# Designing a nanobody against ribosomal protein eS24

Our target is small ribosomal subunit protein eS24 from a Candidatus Bathyarchaeota archaeon.

Target sequence: MSVLKCQVMNERVNPLLGRREVEFIVHHKNAGTPSRYSIREYFSLNFNVPLEQVYVYSIDTRFGCGISRGIVHIYDTNDVAAKIVPTHIKIRNLKPDERKKYIEEIKRKNFKGKKS

Starting nanobody, numbered sequentially along the chain: QVQLVESGGGSVQAGGSLRLSCAASGKTSRIKRYGWFRQAPGKEREGVAALNVDSGATYYADSVKGRFTVSLDNAKNTVYLQMNSLKPEDTALYYCAASRGPRPSSVDDYFFVYWGQGTQVTVSA

A model of the two together, with the target as the first chain:
């Protein structure tokens, strides 16, 4: 049903952080805003880079237009990405299933703490 | 930093010919394929032709086979679309696009990351 149609608007190399910073737009005809994970897969595929080096940092959907704009960072290596990418970005970039499991585990730990 | 700029669009009578150009600039060394796409009002954007930069292999939609020819001038980083025997149904906004990946040679726009702004082609009956 939905077809993810991305295009690159701007690219900048940040050699200090070992990454390429890409501004993109995505057209999502007849569908809602695409997941960060699906955009990660798109850029991993099209830039021929392992998925663990690709992180969507932001995505913003214009109301009523079926167009989203965002920023993706593509790291030179997995090691650099692991060191630089903040935890909250890593979590947002998980598969929906994995993100749900992580959130439920945090809630379980918080509930356990309240019992005392 | 890849930029694609189309030119050569215009109006022509059915049976006529047009040649579209797409000048590529910036870091073009990463480009593996060029493609031409078109979008008529109220329709989905569709792939028209593609060219693999390394092999020179070409790919055409069935609706344009035998009428359209895609070619590349590597020295100028310019891709051409020669359109012959034009029909009113060829009327559309034509886009040049570029791919970085070694993915299949289809004209699926999912595999194209750089896009031009388009040039209008209008074919009168």
């Amino acid at each position: 049903m939905s077809v993810l149609k991305c295009q690159v608007m701007n690219e900048r190399v940040n050699p200090l952080l070992g990454r390429r910073e890409v501004e993109f737009i995505v057209h999502h005809k007849n569908a809602g805003t695409p997941s960060r994970y699906s955009i990660r897969e798109y850029f991993s595929l099209n830039f021929n880079v392992p998925l663990e080096q690709v992180y969507v940092y932001s995505i913003d959907t214009r109301f009523g237009c079926g167009i989203s704009r965002g920023i993706v960072h593509i790291y030179d290596t997995n090691d650099v990405a692991a060191k630089i990418v903040p935890t909250h970005i890593k979590i947002r970039n998980l598969k929906p299933d994995e993100r749900k499991k992580y959130i439920e585990e945090i809630k379980r730990k918080n509930f356990k703490g309240k019992k005392s | 930093q890849v930029q694609l700029v189309e030119s050569g669009g215009g109006s022509v009578q059915a049976g006529g010919s047009l040649r579209l150009s797409c000048a590529a600039s910036g870091k073009t060394s990463r480009i593996k394929r060029y493609g031409w796409f078109r979008q008529a009002p109220g329709k989905e954007r569709e792939g028209v032709a593609a060219l693999n930069v390394d092999s020179g292999a070409t790919y055409y939609a069935d609706s344009v086979k035998g009428r359209f020819t895609v070619s590349l001038d590597n020295a100028k980083n310019t891709v051409y679309l020669q359109m012959n025997s034009l029909k009113p149904e060829d009327t559309a906004l034509y886009y040049c696009a570029a791919s970085r990946g070694p993915r299949p040679s289809s004209v699926d726009d999912y595999f194209f990351v750089y896009w031009g702004q388009g040039t209008q082609v209008t074919v009168s009956a």

Every structure and outcome here is computed; none comes from a binding experiment.

## Trp101 and Leu113

We begin in the nanobody's CDR3 loop. The design with tryptophan in place of Gly101 and leucine in place of Val113 is predicted to bind far worse than its parent, the best design so far. Gly101 only grazes the target's Asn46, while Val113 pairs backbones with the target's Val8 and rests against Tyr42 and Asn46. Either larger side chain could cause crowding, but no reliable pose emerges to show it.

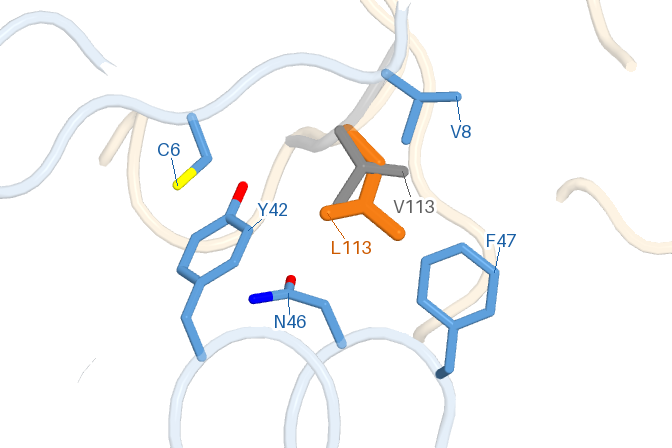
Leucine in place of Val113, overlaid on the parent's pose near target Val8, Tyr42 and Asn46, with the old side chain gray, the new orange and the target blue. Only one of the repeated predictions is pictured each time, with dashes for its possible hydrogen bonds; the discussion ignores those that don't recur across predictions.

## Lys100 and Tyr103

Introduced into CDR3, lysine in place of Arg100 and tyrosine in place of Arg103 produce a large predicted loss in binding. The parent's arginines lie against the target's Phe47 and Leu45, respectively. Their replacements leave the pose uncertain and the cause unresolved.

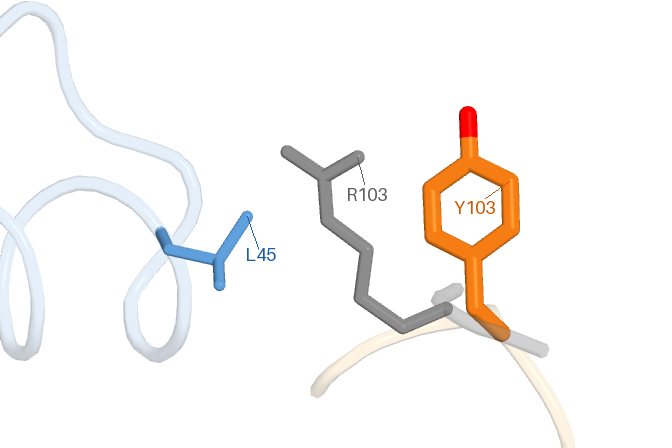
Tyrosine in place of Arg103, overlaid on the parent's pose beside target Leu45.

## Asn109 and Phe114

Asparagine in place of Asp109 and phenylalanine in place of Tyr114, both in CDR3, greatly destabilize the modelled complex. Asp109 forms a salt bridge with the target's Lys5; Tyr114 touches the target's Val8 and hydrogen-bonds to Glu11. Removing the charge or the hydroxyl could be costly, though we have no dependable structure to check.

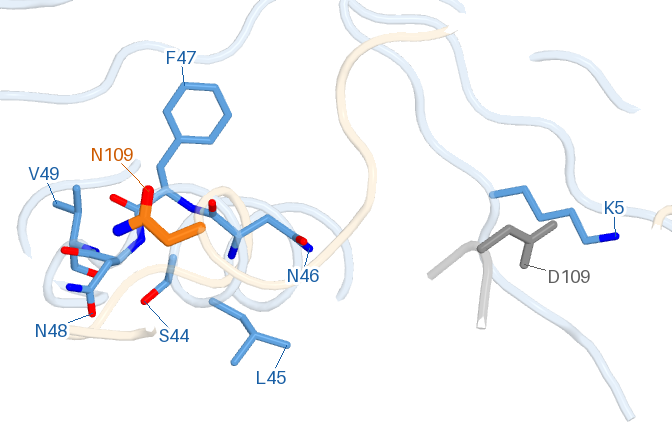
Asparagine in place of Asp109, overlaid on the parent's pose near target Lys5 and Ser44 through Val49.

## Leu100 and Tyr111

The design with leucine in place of Arg100 and tyrosine in place of Phe111, again in CDR3, is predicted to bind better. Leu100 keeps the contact with the target's Phe47, a natural partner for a nonpolar side chain, and adds a backbone hydrogen bond to Asn46. Tyr111 still leans on the target's Leu45.

Notice the neighbors. The nanobody's Ser99, Gly101 and Phe112 all gain hydrogen bonds to that same asparagine, while Tyr110 loses its backbone bond to the target's Tyr42. The loop seems to settle more snugly, and we carry both substitutions forward.

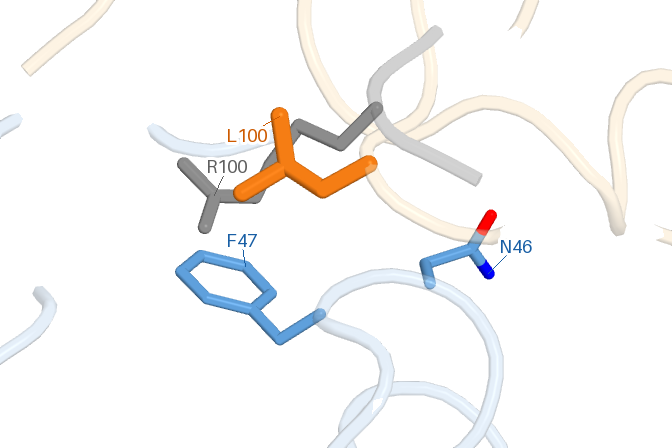
Leucine in place of Arg100, with target Asn46 and Phe47.

## Asp30 and Phe110

Aspartate in place of Arg30, in CDR1, and phenylalanine in place of Tyr110, in CDR3, produce a predicted loss in binding. Arg30 sits near a like charge, the target's Arg20, but Asp30 finds no lasting partner. Phe110 keeps the tyrosine's contacts with the target's Leu4, Tyr42, Leu45 and Asn46. These contacts don't explain the loss, and the parent stays.

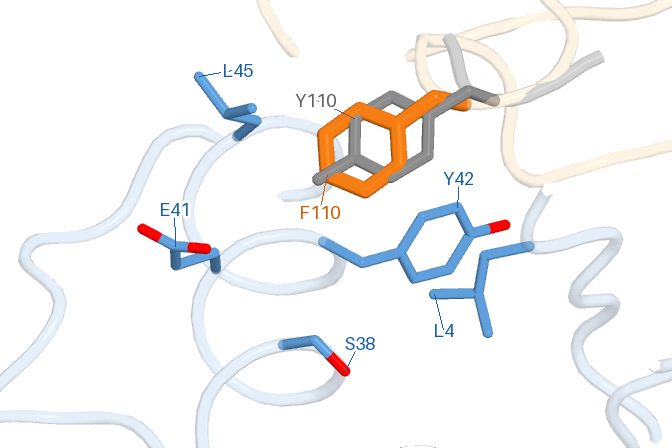
Phenylalanine in place of Tyr110, among target Leu4, Ser38, Glu41, Tyr42 and Leu45.

## Gly108 and Ile112

Glycine in place of Asp108 and isoleucine in place of Phe112 are predicted to destabilize the complex severely. Within CDR3, Asp108 just brushes the target's Ser2, whereas Phe112 makes backbone hydrogen bonds with the target's Tyr42 and Asn46. A flexible glycine or a branched isoleucine might reshape the loop, whose placement becomes uncertain.

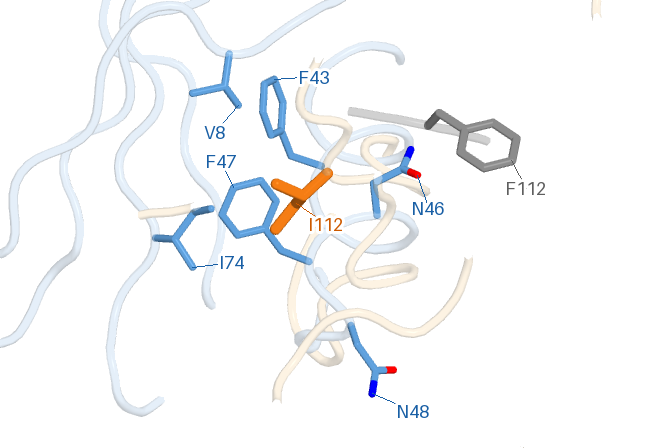
Isoleucine in place of Phe112, overlaid on the parent's pose near target Phe43, Asn46 and Phe47.

## Glu100 and Val110

The design with glutamate in place of Leu100 and valine in place of Tyr110 is expected to bind much worse. It has no convincing pose. Glutamate would put a negative charge beside the target's Phe47, and valine may be too short to span the target's Leu4, Tyr42 and Leu45 as the ring does.

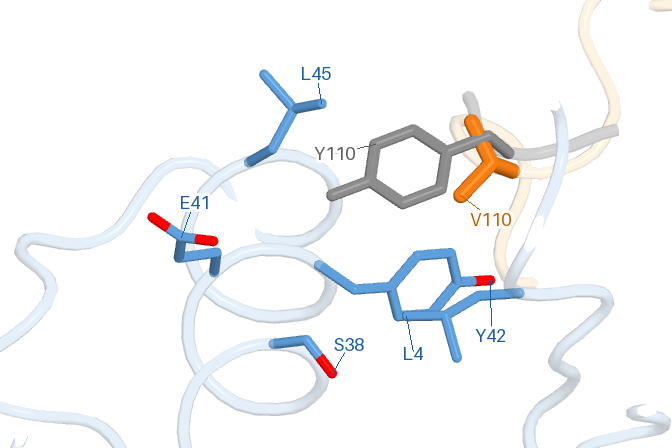
Valine in place of Tyr110, overlaid on the parent's pose near target Leu4, Tyr42 and Leu45.

## Thr99 and Glu109

Back in the parent's CDR3, threonine in place of Ser99 and glutamate in place of Asp109 produce a predicted gain in binding. Like serine, Thr99 hydrogen-bonds to the target's Asn46, and it adds a bond to that residue's backbone. Glu109 keeps the negative charge but touches the target's Lys5 more lightly. Threonine's methyl may help orient its hydroxyl, although we can't separate the two substitutions. This becomes the parent.

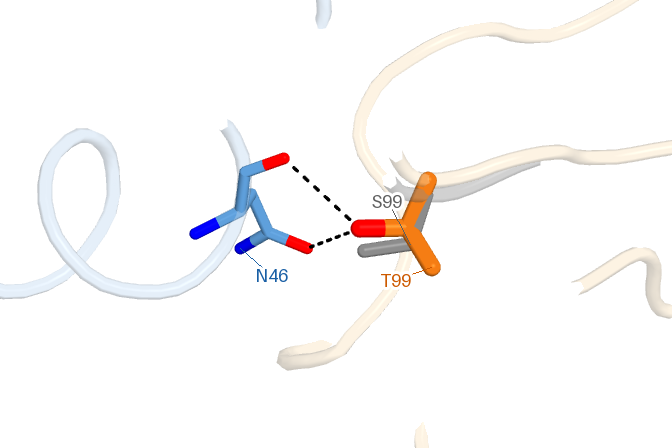
Threonine in place of Ser99, with target Asn46.

## Ala101 and His114

Alanine in place of Gly101 and histidine in place of Tyr114 sharply destabilize the modelled complex. In the parent, Gly101 pairs backbones with the target's Asn46, and Tyr114 reaches the target's Val8 and Glu11. The shorter histidine might miss those partners, but the pose is too doubtful to tell.

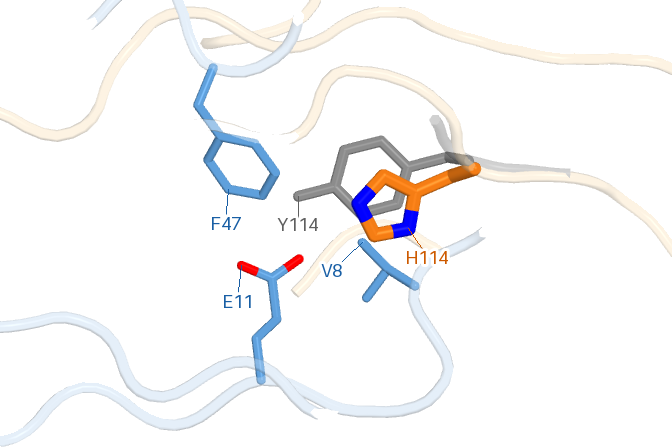
Histidine in place of Tyr114, overlaid on the parent's pose near target Val8, Glu11 and Phe47.

## Met30 and Leu112

The design with methionine in place of Arg30 and leucine in place of Phe112 is predicted to bind far worse. Removing the charge near the target's Arg20 looks attractive, yet no trustworthy arrangement results. Phe112 bonds to the target's Tyr42 and Asn46 through its backbone, so perhaps its ring supports the loop's shape.

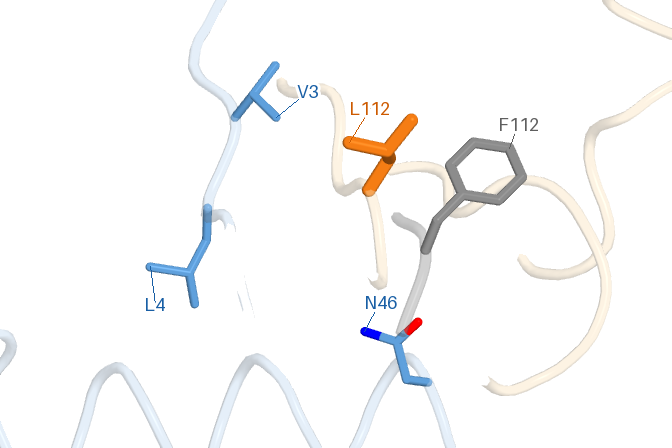
Leucine in place of Phe112, with target Val3, Leu4 and Asn46.

## Ser102 and Lys111

In CDR3, serine in place of Pro102 and lysine in place of Tyr111 produce a steep predicted loss in binding. The proline rests on the target's Asn48, the tyrosine on its Leu45. Serine may loosen the loop, and lysine brings charge to a nonpolar contact; with no clear pose, both remain guesses.

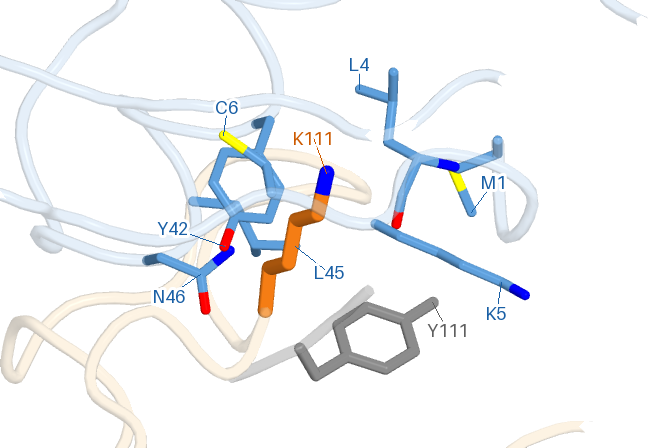
Lysine in place of Tyr111, overlaid on the parent's pose near target Leu4, Tyr42, Leu45 and Asn46.

## Asn101 and Leu107

Asparagine in place of Gly101 and leucine in place of Val107, both in CDR3, stabilize the modelled complex. Asn101 keeps glycine's backbone bond to the target's Asn46, adds a hydrogen bond to the backbone of Leu45, and nestles against both residues and Asn48. A small amide seems well suited to this end of the target's helix.

Meanwhile, the nanobody's Glu109 settles against the target's Lys5, and Pro102 leaves the target's Asn48. Position 107 makes no persistent contact either way, though it could act indirectly. We keep both substitutions.

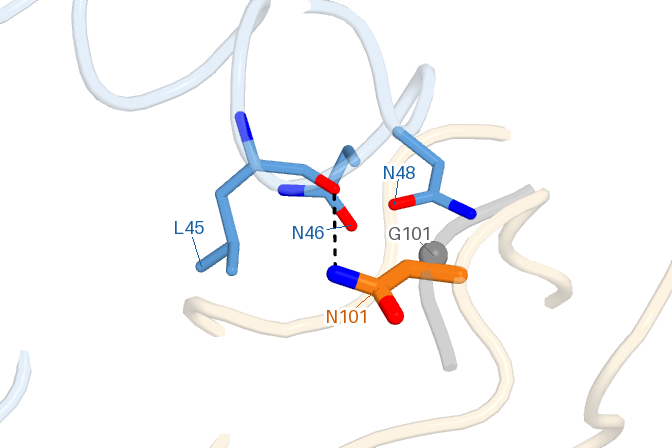
Asparagine in place of Gly101, with target Leu45, Asn46 and Asn48.

## His101 and Asn111

The design with histidine in place of Asn101 and asparagine in place of Tyr111 is expected to bind much worse. Both parent residues touch the target's Leu45, and now the pose is unreliable. Histidine may not reproduce the amide's fit, while asparagine offers far less nonpolar surface than tyrosine.

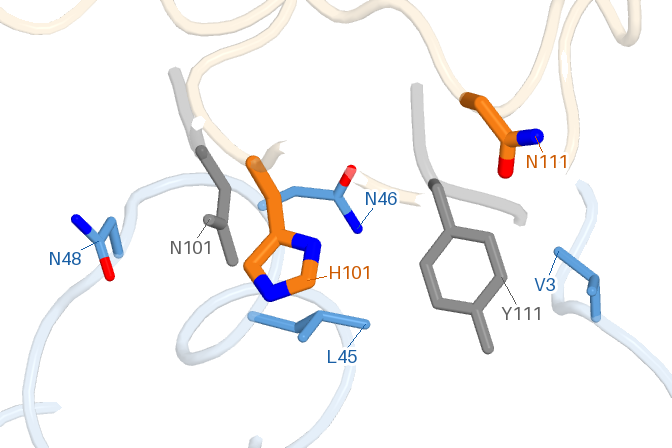
Histidine in place of Asn101 and asparagine in place of Tyr111, with target Val3, Leu45, Asn46 and Asn48.

## Lys103 and Tyr104

Lysine in place of Arg103 and tyrosine in place of Pro104 produce essentially no net change in predicted binding. Neither CDR3 position holds the target steadily in the parent. Tyr104 now reaches the target's Leu45, but the nanobody's Tyr110 loses that contact, and framework Gln1 loses a hydrogen bond with the target's Glu11. Gains and losses may cancel, and the parent stays.

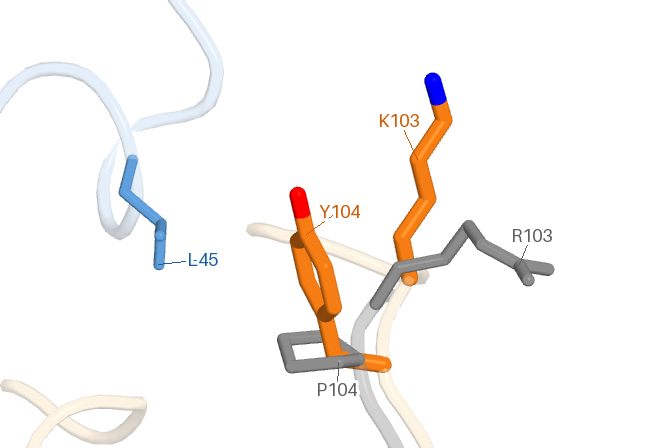
Lysine in place of Arg103 and tyrosine in place of Pro104, with target Leu45.

## Phe100 and Phe111

Phenylalanine in place of both Leu100 and Tyr111 is predicted to destabilize the complex. The new rings still meet the target's Phe47 and Leu45, respectively. However, the nanobody's Asn101 loses its backbone bond to the target's Asn46 and its contact with Asn48, and Arg30 loses a salt bridge that this parent makes with the target's Glu11. Extra bulk or the missing hydroxyl may shift the fit.

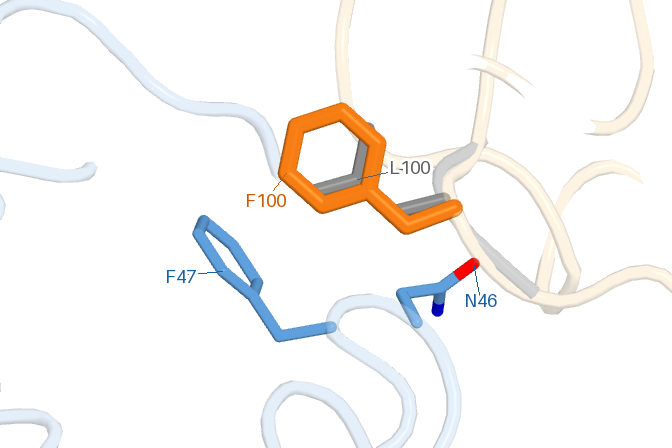
Phenylalanine in place of Leu100, with target Asn46 and Phe47.

## What the target asks of a binder

The best design overall carries Thr99, Leu100, Asn101, Leu107, Glu109 and Tyr111. Its modelled interface is confident, and it is predicted to bind far better than the starting nanobody.

Final sequence: QVQLVESGGGSVQAGGSLRLSCAASGKTSRIKRYGWFRQAPGKEREGVAALNVDSGATYYADSVKGRFTVSLDNAKNTVYLQMNSLKPEDTALYYCAATLNPRPSSLDEYYFVYWGQGTQVTVSA

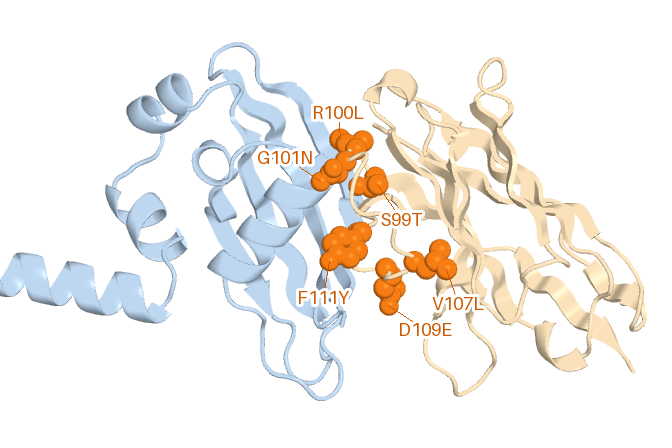
The final complex, with the target pale blue, the nanobody pale orange and the side chains changed from the start as orange spheres.

The predictions favor a CDR3 that surrounds the target's Asn46 with hydrogen bonds, many through the backbone. That means a small hydroxyl side chain at nanobody position 99, leucine at 100 against the target's Phe47, and an amide at 101. Tyrosines at 110 and 111 cover the target's Leu45, with the first also reaching Leu4 and Tyr42.

They also favor keeping the nanobody's Phe112, Val113 and Tyr114, which together link the target's helix to its Val8 and Glu11. Charges are complementary, with nanobody Glu44 and Glu109 by the target's Lys5, and nanobody Arg30 by its Glu11.

What should we avoid? The predictions disfavor designs that remove aromatic rings at nanobody positions 110 to 112, put large rings at 100 or 101, or replace Arg30 or Tyr114. Because every substitution comes with a partner, these are cautions about pairs, and no single change is shown to be responsible.